How can a small helical protein grip a site made mostly of loops? Such a site on a bacterial DUF192 domain-containing protein mixed greasy side chains with arginines and backbone polar groups. A binder had to cover the greasy parts without leaving buried polar groups unpaired.

Target: MGWEIKARMVQVVNQTRRAILASQCEVARSFFARGRGLLGRQSLPVGGGLLIEPCNSIHMLFMRFAIDAIFVDRNGTVVALYPDLPPWRIYAGHRQARYVLELPVGVIAATNTVVGDQIVVQELQE

Starting minibinder: MTLEEKKEKLKKAAKAFFDKVKELAKKGKNVTKEDKKELEKLFKNAAKAYLKVEDASENEKEIEKDPDIQGILIEAGSQELSNLLAKIFQ

Backbone model:
């Protein structure tokens, strides 16, 4: 049981701010997982999130709840921020982003995350 | 309105939105403010139609089994759609 859960979970840290963005963040890298995203979900748990890679833009079509979105480039640098992104937002993105973090609303503000901050992604074994 | 009628409205609204995205992505710099407003209207129409289908269905497996709905969800989640929207709004 535990070994099936360990796949695709990471901790995401804003190294610049010394703050945890997500302690148990899901990862979507396959074609199907990236397309699915958060569709069908009612919320994200506190400390949770979804890392979608590769990804440089998202839209909120058919989403049921708002999120905070952080776009990060290949060097781990935050290149765009979208706090409180509502379900009816048609576009969020940045041309240089390598991945997006989809997080519960309030995480950007609580961590004081700004463009230029350095993000570290750490795999979890459990 | 029946669940099937709601599904048909969703299919029409989603197609209208997807087609408009493809149309506008071809215009490049020529996309106008009015074009973007129309696209946002179509987006909201599709989103509302989907919620009505979801609310009328007590079983999400039923929604996912409908091949037309599956196709809509696949296109909505596609990186191609996201890339086209980036061309319009960047």

All structures here were computed, and every verdict on binding is a prediction from the modeled interface, not a measurement. Each design was built on and compared with the reference, the best design up to that point.

## Design 1: position 40

With p.Glu40Leu in helix 2, predicted affinity decreased. Glu40 had rested against the target's Ile90, so leucine looked like a natural partner, but the mutant could not be placed on the target with confidence. The contacts did not explain why, and the starting design remained the reference.

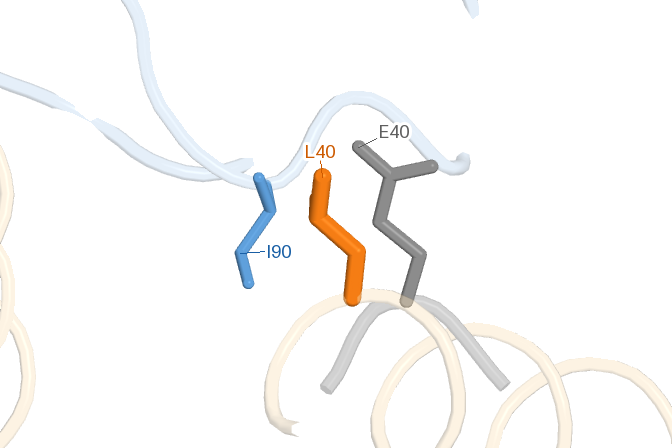
p.Glu40Leu beside the target's Ile90, with the old side chain gray, the new one orange and target residues blue. These views use one predicted model apiece and draw its polar contacts as dashes; the text counts only contacts that most of the models share.

## Design 2: position 79

The helix 5 mutation p.Gln79Met was predicted to boost binding. Gln79 had only grazed the target's Arg34, Pro54, Cys55 and Ser57, whereas methionine settled against its Phe31, Arg34 and Gly35. A flexible, nonpolar chain probably suited the aromatic ring and the arginine's hydrocarbon stem. Although the binder's Ser82 lost a backbone hydrogen bond to the target's Ser57, this became the reference.

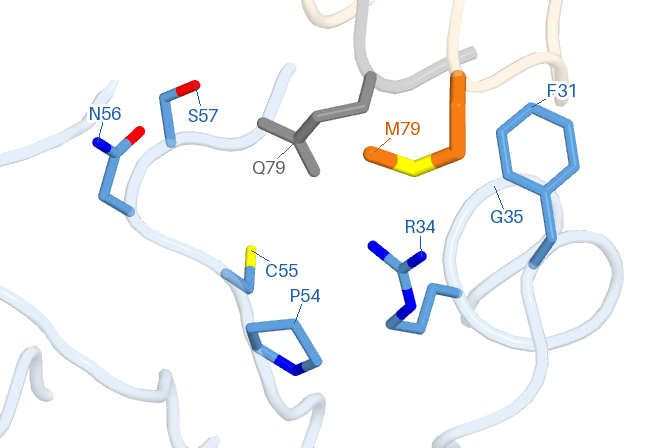
p.Gln79Met with nearby target residues, including Phe31, Arg34 and Gly35.

## Design 3: positions 18, 44 and 81

Combining p.Phe18Leu, p.Lys44Val and p.Leu81Met made a far poorer predicted binder. Phe18 in helix 1 had touched the target's Leu61, Lys44 in helix 2 had brushed its Trp88, and Leu81 in helix 5 had leaned on its His59. No reliable complex emerged, and no single mutation could be blamed.

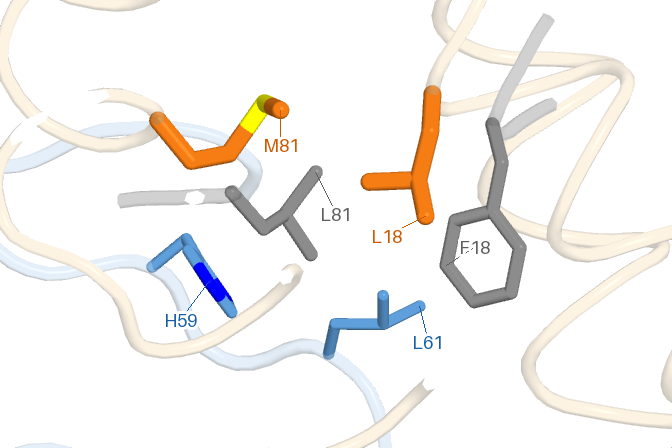
p.Leu81Met and p.Phe18Leu with the target's His59 and Leu61.

## Design 4: position 81

On its own, p.Leu81Phe ranked lower. Leucine had fitted against the target's His59, but with phenylalanine the binding mode became uncertain. Aromatic rings can stack with histidine, yet this spot in helix 5 may have been shaped for a smaller, branched chain. Leu81 stayed.

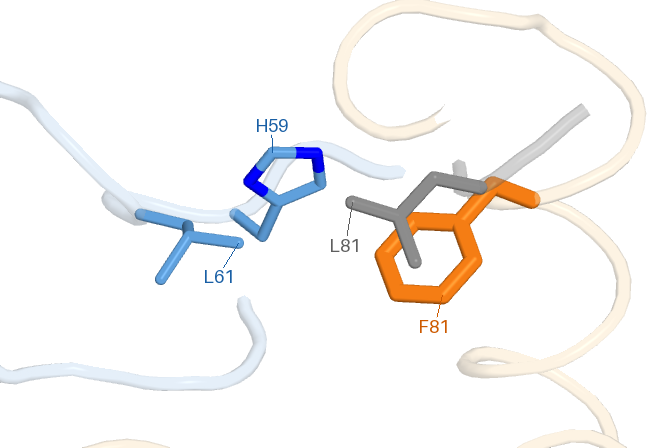
p.Leu81Phe near the target's His59 and Leu61.

## Design 5: position 43

In helix 2, p.Phe43Tyr was predicted to be harmful. Phe43 had nestled among the target's Met60, Leu61, Trp88, Arg89 and Ile90. Tyrosine kept most of that packing and hydrogen-bonded to the backbone of Met60, Leu61, Pro87 and Arg89, while the binder's Gln90 lost its hydrogen bond and packing with the target's Tyr91. The new bonds may not have repaid that loss and the cost of stripping water from a hydroxyl. The mutation was dropped.

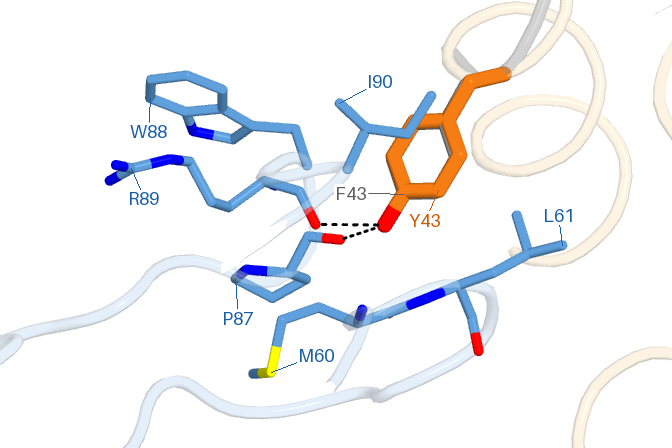
p.Phe43Tyr among the target's Met60, Leu61 and Pro87 to Ile90.

## Design 6: positions 47, 82 and 86

Predicted affinity increased with p.Ala47Gln, p.Ser82Arg and p.Ala86Lys. All three original residues had made only glancing contact. In helix 2, Gln47 now hydrogen-bonded to the backbone of the target's Phe62 and Met63 and lay against its Pro87. In helix 5, Arg82 bonded to the backbone of the target's Arg34 and Ser57, while Lys86 remained peripheral. The binder's Gln90 lost its packing with the target's Tyr91.

Long polar side chains can reach backbone groups that short ones cannot, a plausible source of the gain, though no mutation was tested alone. All three entered the reference.

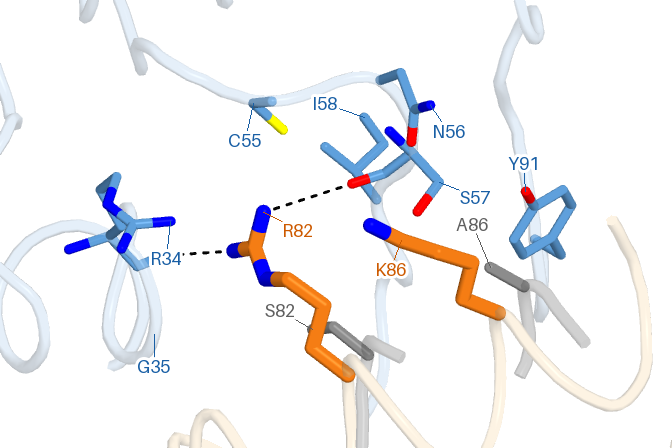
p.Ser82Arg and p.Ala86Lys near the target's Arg34, Asn56, Ser57 and Tyr91.

## Design 7: positions 18, 40 and 76

Together, p.Phe18Gln, p.Glu40Leu and p.Ala76Ser were predicted to diminish binding sharply. Gln18 gave up the contact with the target's Leu61, and Leu40 only skimmed its Ile90. In helix 4, Ser76 kept alanine's backbone hydrogen bond to the target's His59 and its contact with Phe62, but also lost Leu61. The binder's Gly77 lost a backbone bond to the target's Arg36, and Met79 slipped off the target's Phe31 and Gly35. Polar groups beside Leu61 may have been costly, but p.Glu40Leu had already ranked lower alone. None was kept.

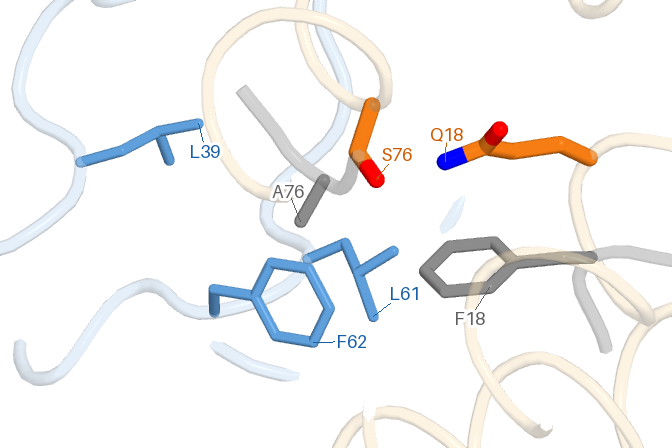
p.Ala76Ser and p.Phe18Gln with the target's Leu39, Leu61 and Phe62.

## Design 8: positions 47, 50 and 72

The set p.Gln47Val, p.Tyr50Leu and p.Ile72Leu ranked far lower. Tyr50 in helix 2 and Ile72 in helix 4 had both pressed against the target's Phe62, and valine could not replace Gln47's hydrogen bonds to the target backbone. Disturbing several neighbors of that ring at once was a likely cause, though there was no trustworthy complex to inspect.

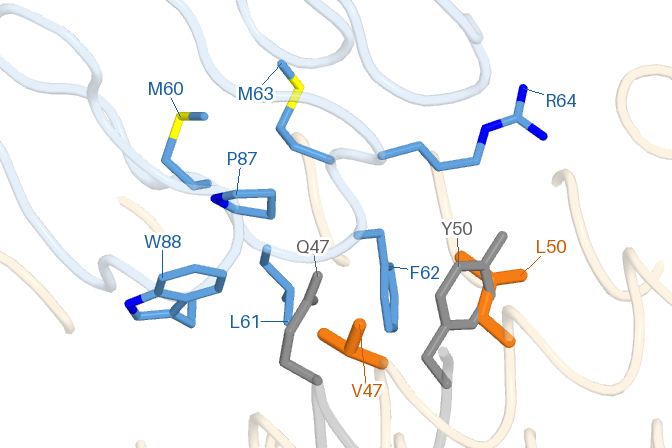
p.Gln47Val and p.Tyr50Leu near the target's Phe62, Met63, Arg64 and Pro87.

## Design 9: position 22

The helix 1 mutation p.Lys22Ala was predicted to be harmless, leaving the rank about the same. Neither residue made lasting contact with the target, so the charge appeared dispensable. The reference kept Lys22.

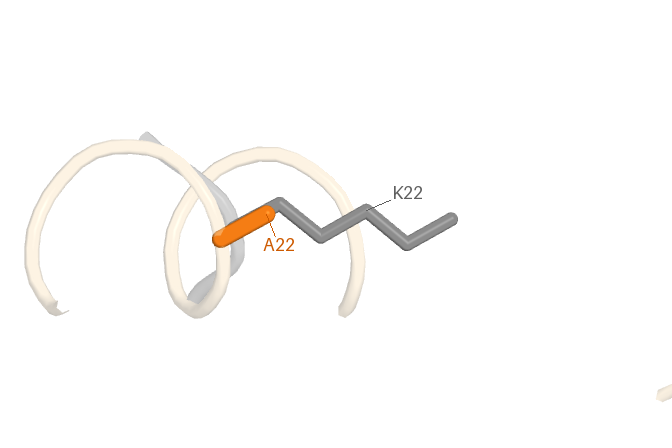
p.Lys22Ala, with no target residue close enough to be drawn.

## Design 10: positions 10, 18 and 76

Predicted affinity fell steeply with p.Leu10Met, p.Phe18Met and p.Ala76Trp. From helix 1, Leu10 had touched the target's Phe62 and Phe18 its Leu61, while Ala76 had sat against both. Tryptophan may have been too large for alanine's place, but the mutant's position on the target was unresolved and the methionines could also have contributed.

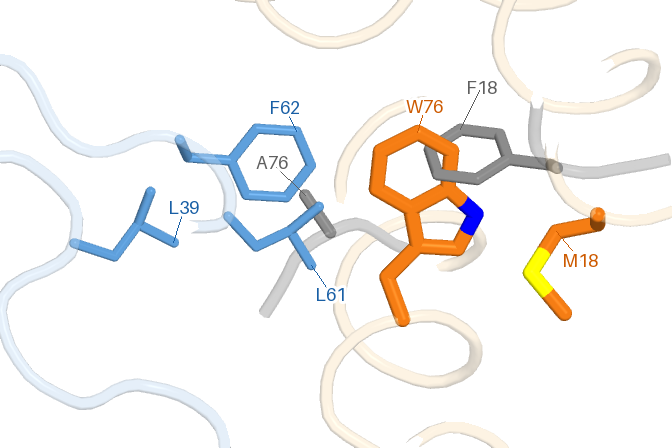
p.Ala76Trp and p.Phe18Met beside the target's Leu39, Leu61 and Phe62.

## Design 11: positions 40, 86 and 89

The design carrying p.Glu40Phe, p.Lys86Glu and p.Phe89Leu was a poorer predicted binder. Phe40 still met the target's Ile90, Leu89 in helix 5 still met its Ile90 and Tyr91, and Glu86 gained a hydrogen bond to its Asn56. Elsewhere, the binder's Phe18, Leu85 and Gln90 lost their links to the target's Leu61, Ile90 and Asn56, respectively. These losses may have outweighed the new bond, and the reference stood.

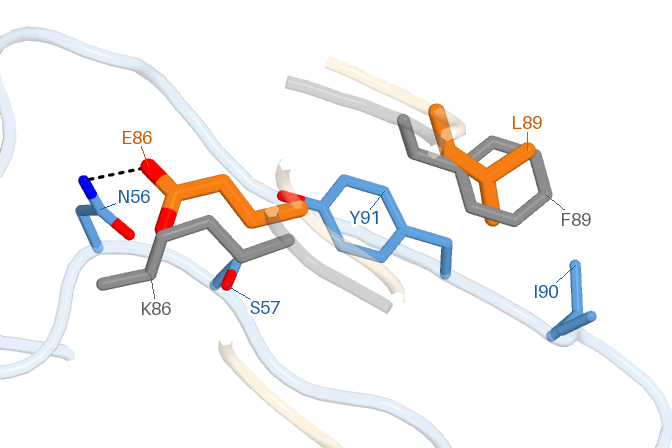
p.Phe89Leu and p.Lys86Glu with the target's Asn56, Ser57, Ile90 and Tyr91.

## Design 12: position 89

In helix 5, p.Phe89Tyr was predicted to be helpful. Tyrosine retained the ring's packing against the target's Ile90 and Tyr91, and the only new contact was a hydrogen bond from the binder's Tyr50 to the target's Arg64. The local contacts did not explain the gain. Tyr89 was carried forward.

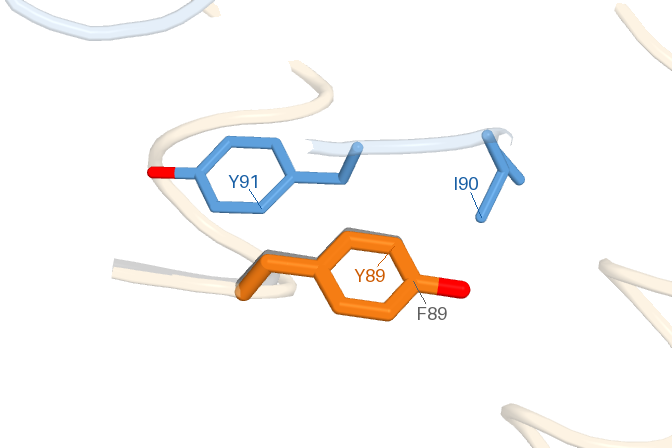
p.Phe89Tyr against the target's Ile90 and Tyr91.

## Design 13: position 80

Introducing p.Glu80Tyr into helix 5 decreased predicted affinity. Glu80 had just brushed the target's Phe31, and tyrosine found no steady partner. A soluble, helix-friendly residue had perhaps been traded for an unused ring, so Glu80 remained.

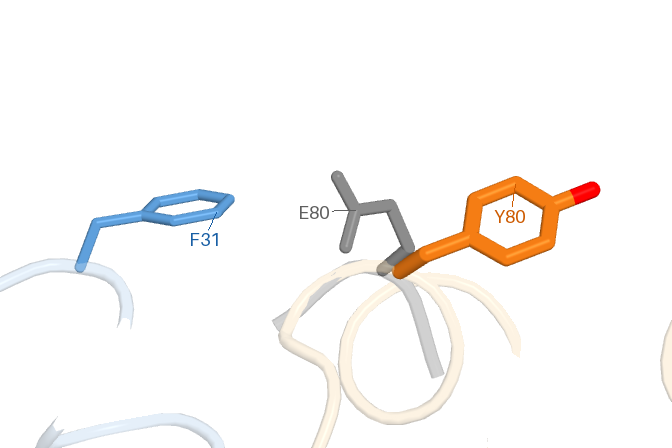
p.Glu80Tyr near the target's Phe31.

## Design 14: positions 46, 47 and 85

With p.Ala46Phe, p.Gln47Ile and p.Leu85Ala, the design ranked far lower. Ala46 in helix 2 had abutted the target's Phe62, Gln47 had bonded to the target backbone there, and Leu85 in helix 5 had bridged the target's His59 and Ile90. Crowding, lost hydrogen bonds and a cavity were all possible causes, and no dependable model of the complex was available to separate them.

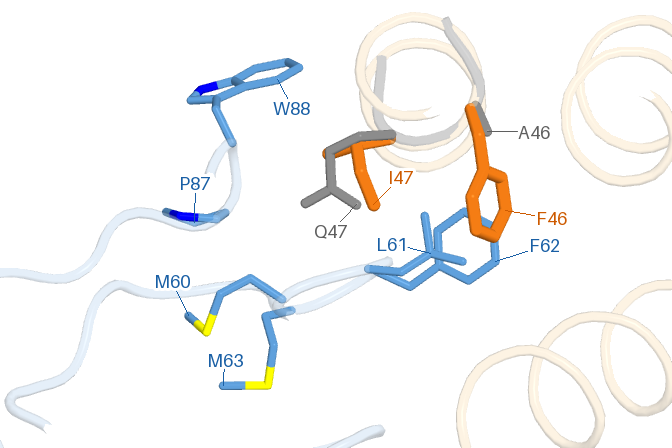
p.Gln47Ile and p.Ala46Phe, laid onto the earlier design's pose, near the target's Leu61, Phe62, Met63 and Trp88.

## Design 15: positions 54, 77 and 82

The mutations p.Glu54Trp, p.Gly77Trp and p.Arg82Ser were predicted to diminish binding. In helix 2, Trp54 touched the target's Arg64 without glutamate's salt bridge. In helix 4, Trp77 lay against the target's Arg36 and Leu39 but lacked glycine's backbone bond to Arg36. Ser82 surrendered arginine's bonds to the backbone of the target's Arg34, Gly35 and Ser57. Among other shifts, the binder's Phe17 left the target's Ile90. Added bulk apparently did not compensate for lost polar pairing, and none was kept.

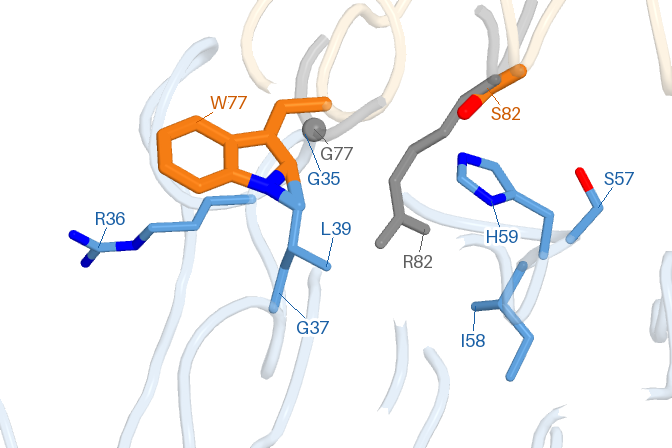
p.Arg82Ser and p.Gly77Trp near the target's Gly35, Arg36, Leu39 and Ser57.

## Design 16: position 50

Predicted affinity was essentially unchanged by p.Tyr50Phe. The ring stayed against the target's Phe62 while the hydrogen bond to its Arg64 disappeared, suggesting that this bond was worth little and was unlikely to explain the gain in design 12. The reference was retained.

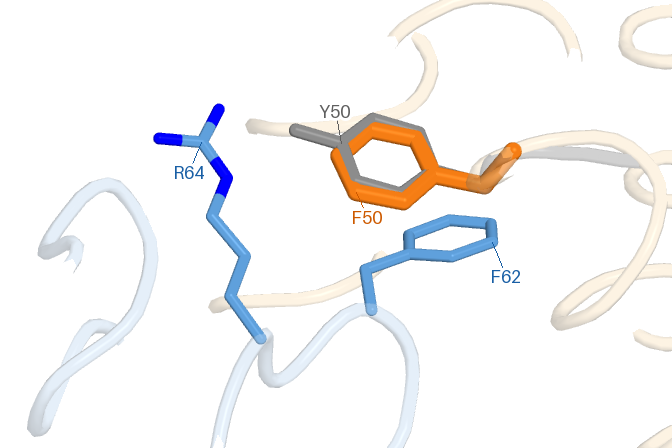
p.Tyr50Phe with the target's Phe62 and Arg64.

## Design 17: positions 43, 50 and 54

In helix 2, p.Phe43Ser, p.Tyr50Phe and p.Glu54Asp together made a better predicted binder. Ser43 exchanged extensive packing for a hydrogen bond to the backbone of the target's Trp88. Phe50 touched the target's Phe62 and Arg64, and the shorter Asp54 preserved the salt bridge to Arg64. The binder's Lys86 and Gln90 gained packing with the target's Ser57 and Tyr91, while Phe18 and Leu85 lost the target's Leu61 and Ile90.

Since p.Tyr50Phe alone had been neutral, the gain probably involved the other mutations or the combination. Unlike tyrosine, serine may have bonded to this loop while letting the helices resettle. This became the reference.

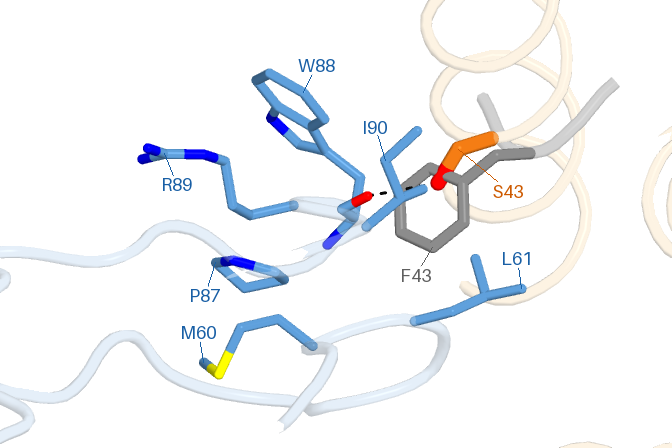
p.Phe43Ser among the target's Met60, Leu61 and Pro87 to Ile90.

## Design 18: positions 60, 81 and 89

The combination p.Glu60Leu, p.Leu81Ala and p.Tyr89Trp was predicted to be very harmful. In helix 3, leucine abolished Glu60's hydrogen bond to the target's Gln42 and salt bridge to its Arg64. Ala81 lost contact with the target's His59. Trp89 still met the target's Ile90 and Tyr91, but the binder's Gln90 lost its hydrogen bonds to the target's Asn56 and Arg95. The damage may have been cumulative.

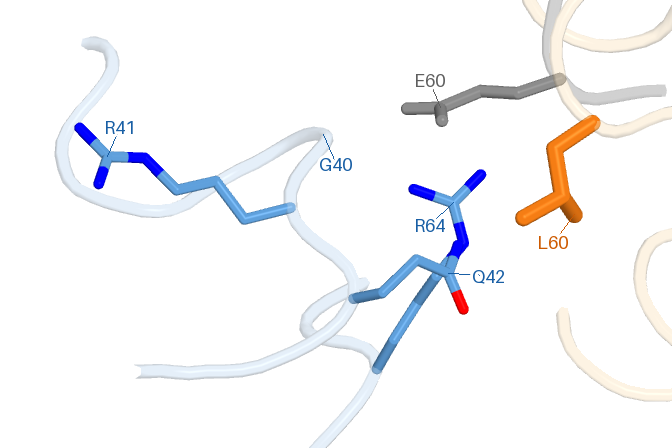
p.Glu60Leu near the target's Gln42 and Arg64.

## What the predictions favored

Design 17 was the best overall, ranking far above the start with a confidently modeled interface. It carried p.Phe43Ser, p.Ala47Gln, p.Tyr50Phe, p.Glu54Asp, p.Gln79Met, p.Ser82Arg, p.Ala86Lys and p.Phe89Tyr.

Final minibinder: MTLEEKKEKLKKAAKAFFDKVKELAKKGKNVTKEDKKELEKLSKNAQKAFLKVDDASENEKEIEKDPDIQGILIEAGSMELRNLLKKIYQ

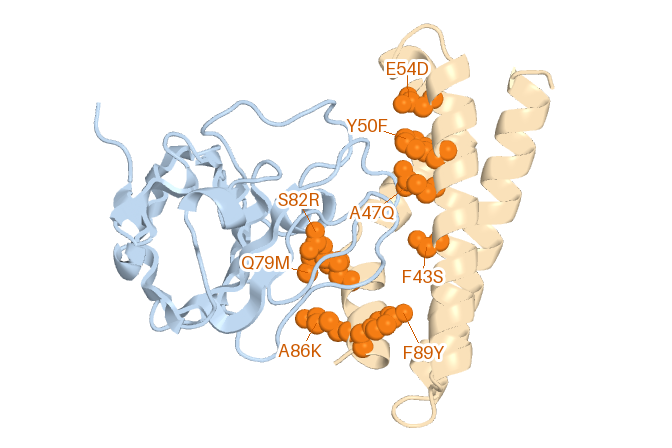
The final complex, with the target pale blue, the binder pale orange and side chains that differ from the start as orange spheres.

The predictions favored a close nonpolar fit around the target's Phe62, supplied by the binder's Leu10, Ala46, Ile72, Leu73, Ala76 and an aromatic ring at 50. Other patches took Met79 at the target's Phe31, Leu81 and Leu85 at its His59, and Phe17, Leu39 and Tyr89 at its Ile90.

Around this packing, the best designs paired polar groups with the target's backbone through Ser43, Gln47, Gly77, Arg82 and Gln90. The binder's acidic Asp54 and Glu60 met the target's Arg64, and its Glu64 met the target's Arg36. Several of these preferences rested on grouped mutations or on contacts alone.

The clearest things to avoid, each predicted to be harmful alone, were leucine at binder position 40, tyrosine at 43 or 80, and phenylalanine at 81. More tentatively, the predictions argued against enlarging Ala46, Ala76 or Gly77, shrinking Leu81 or Leu85, and replacing paired polar side chains at 47, 54 or 60 with greasy ones.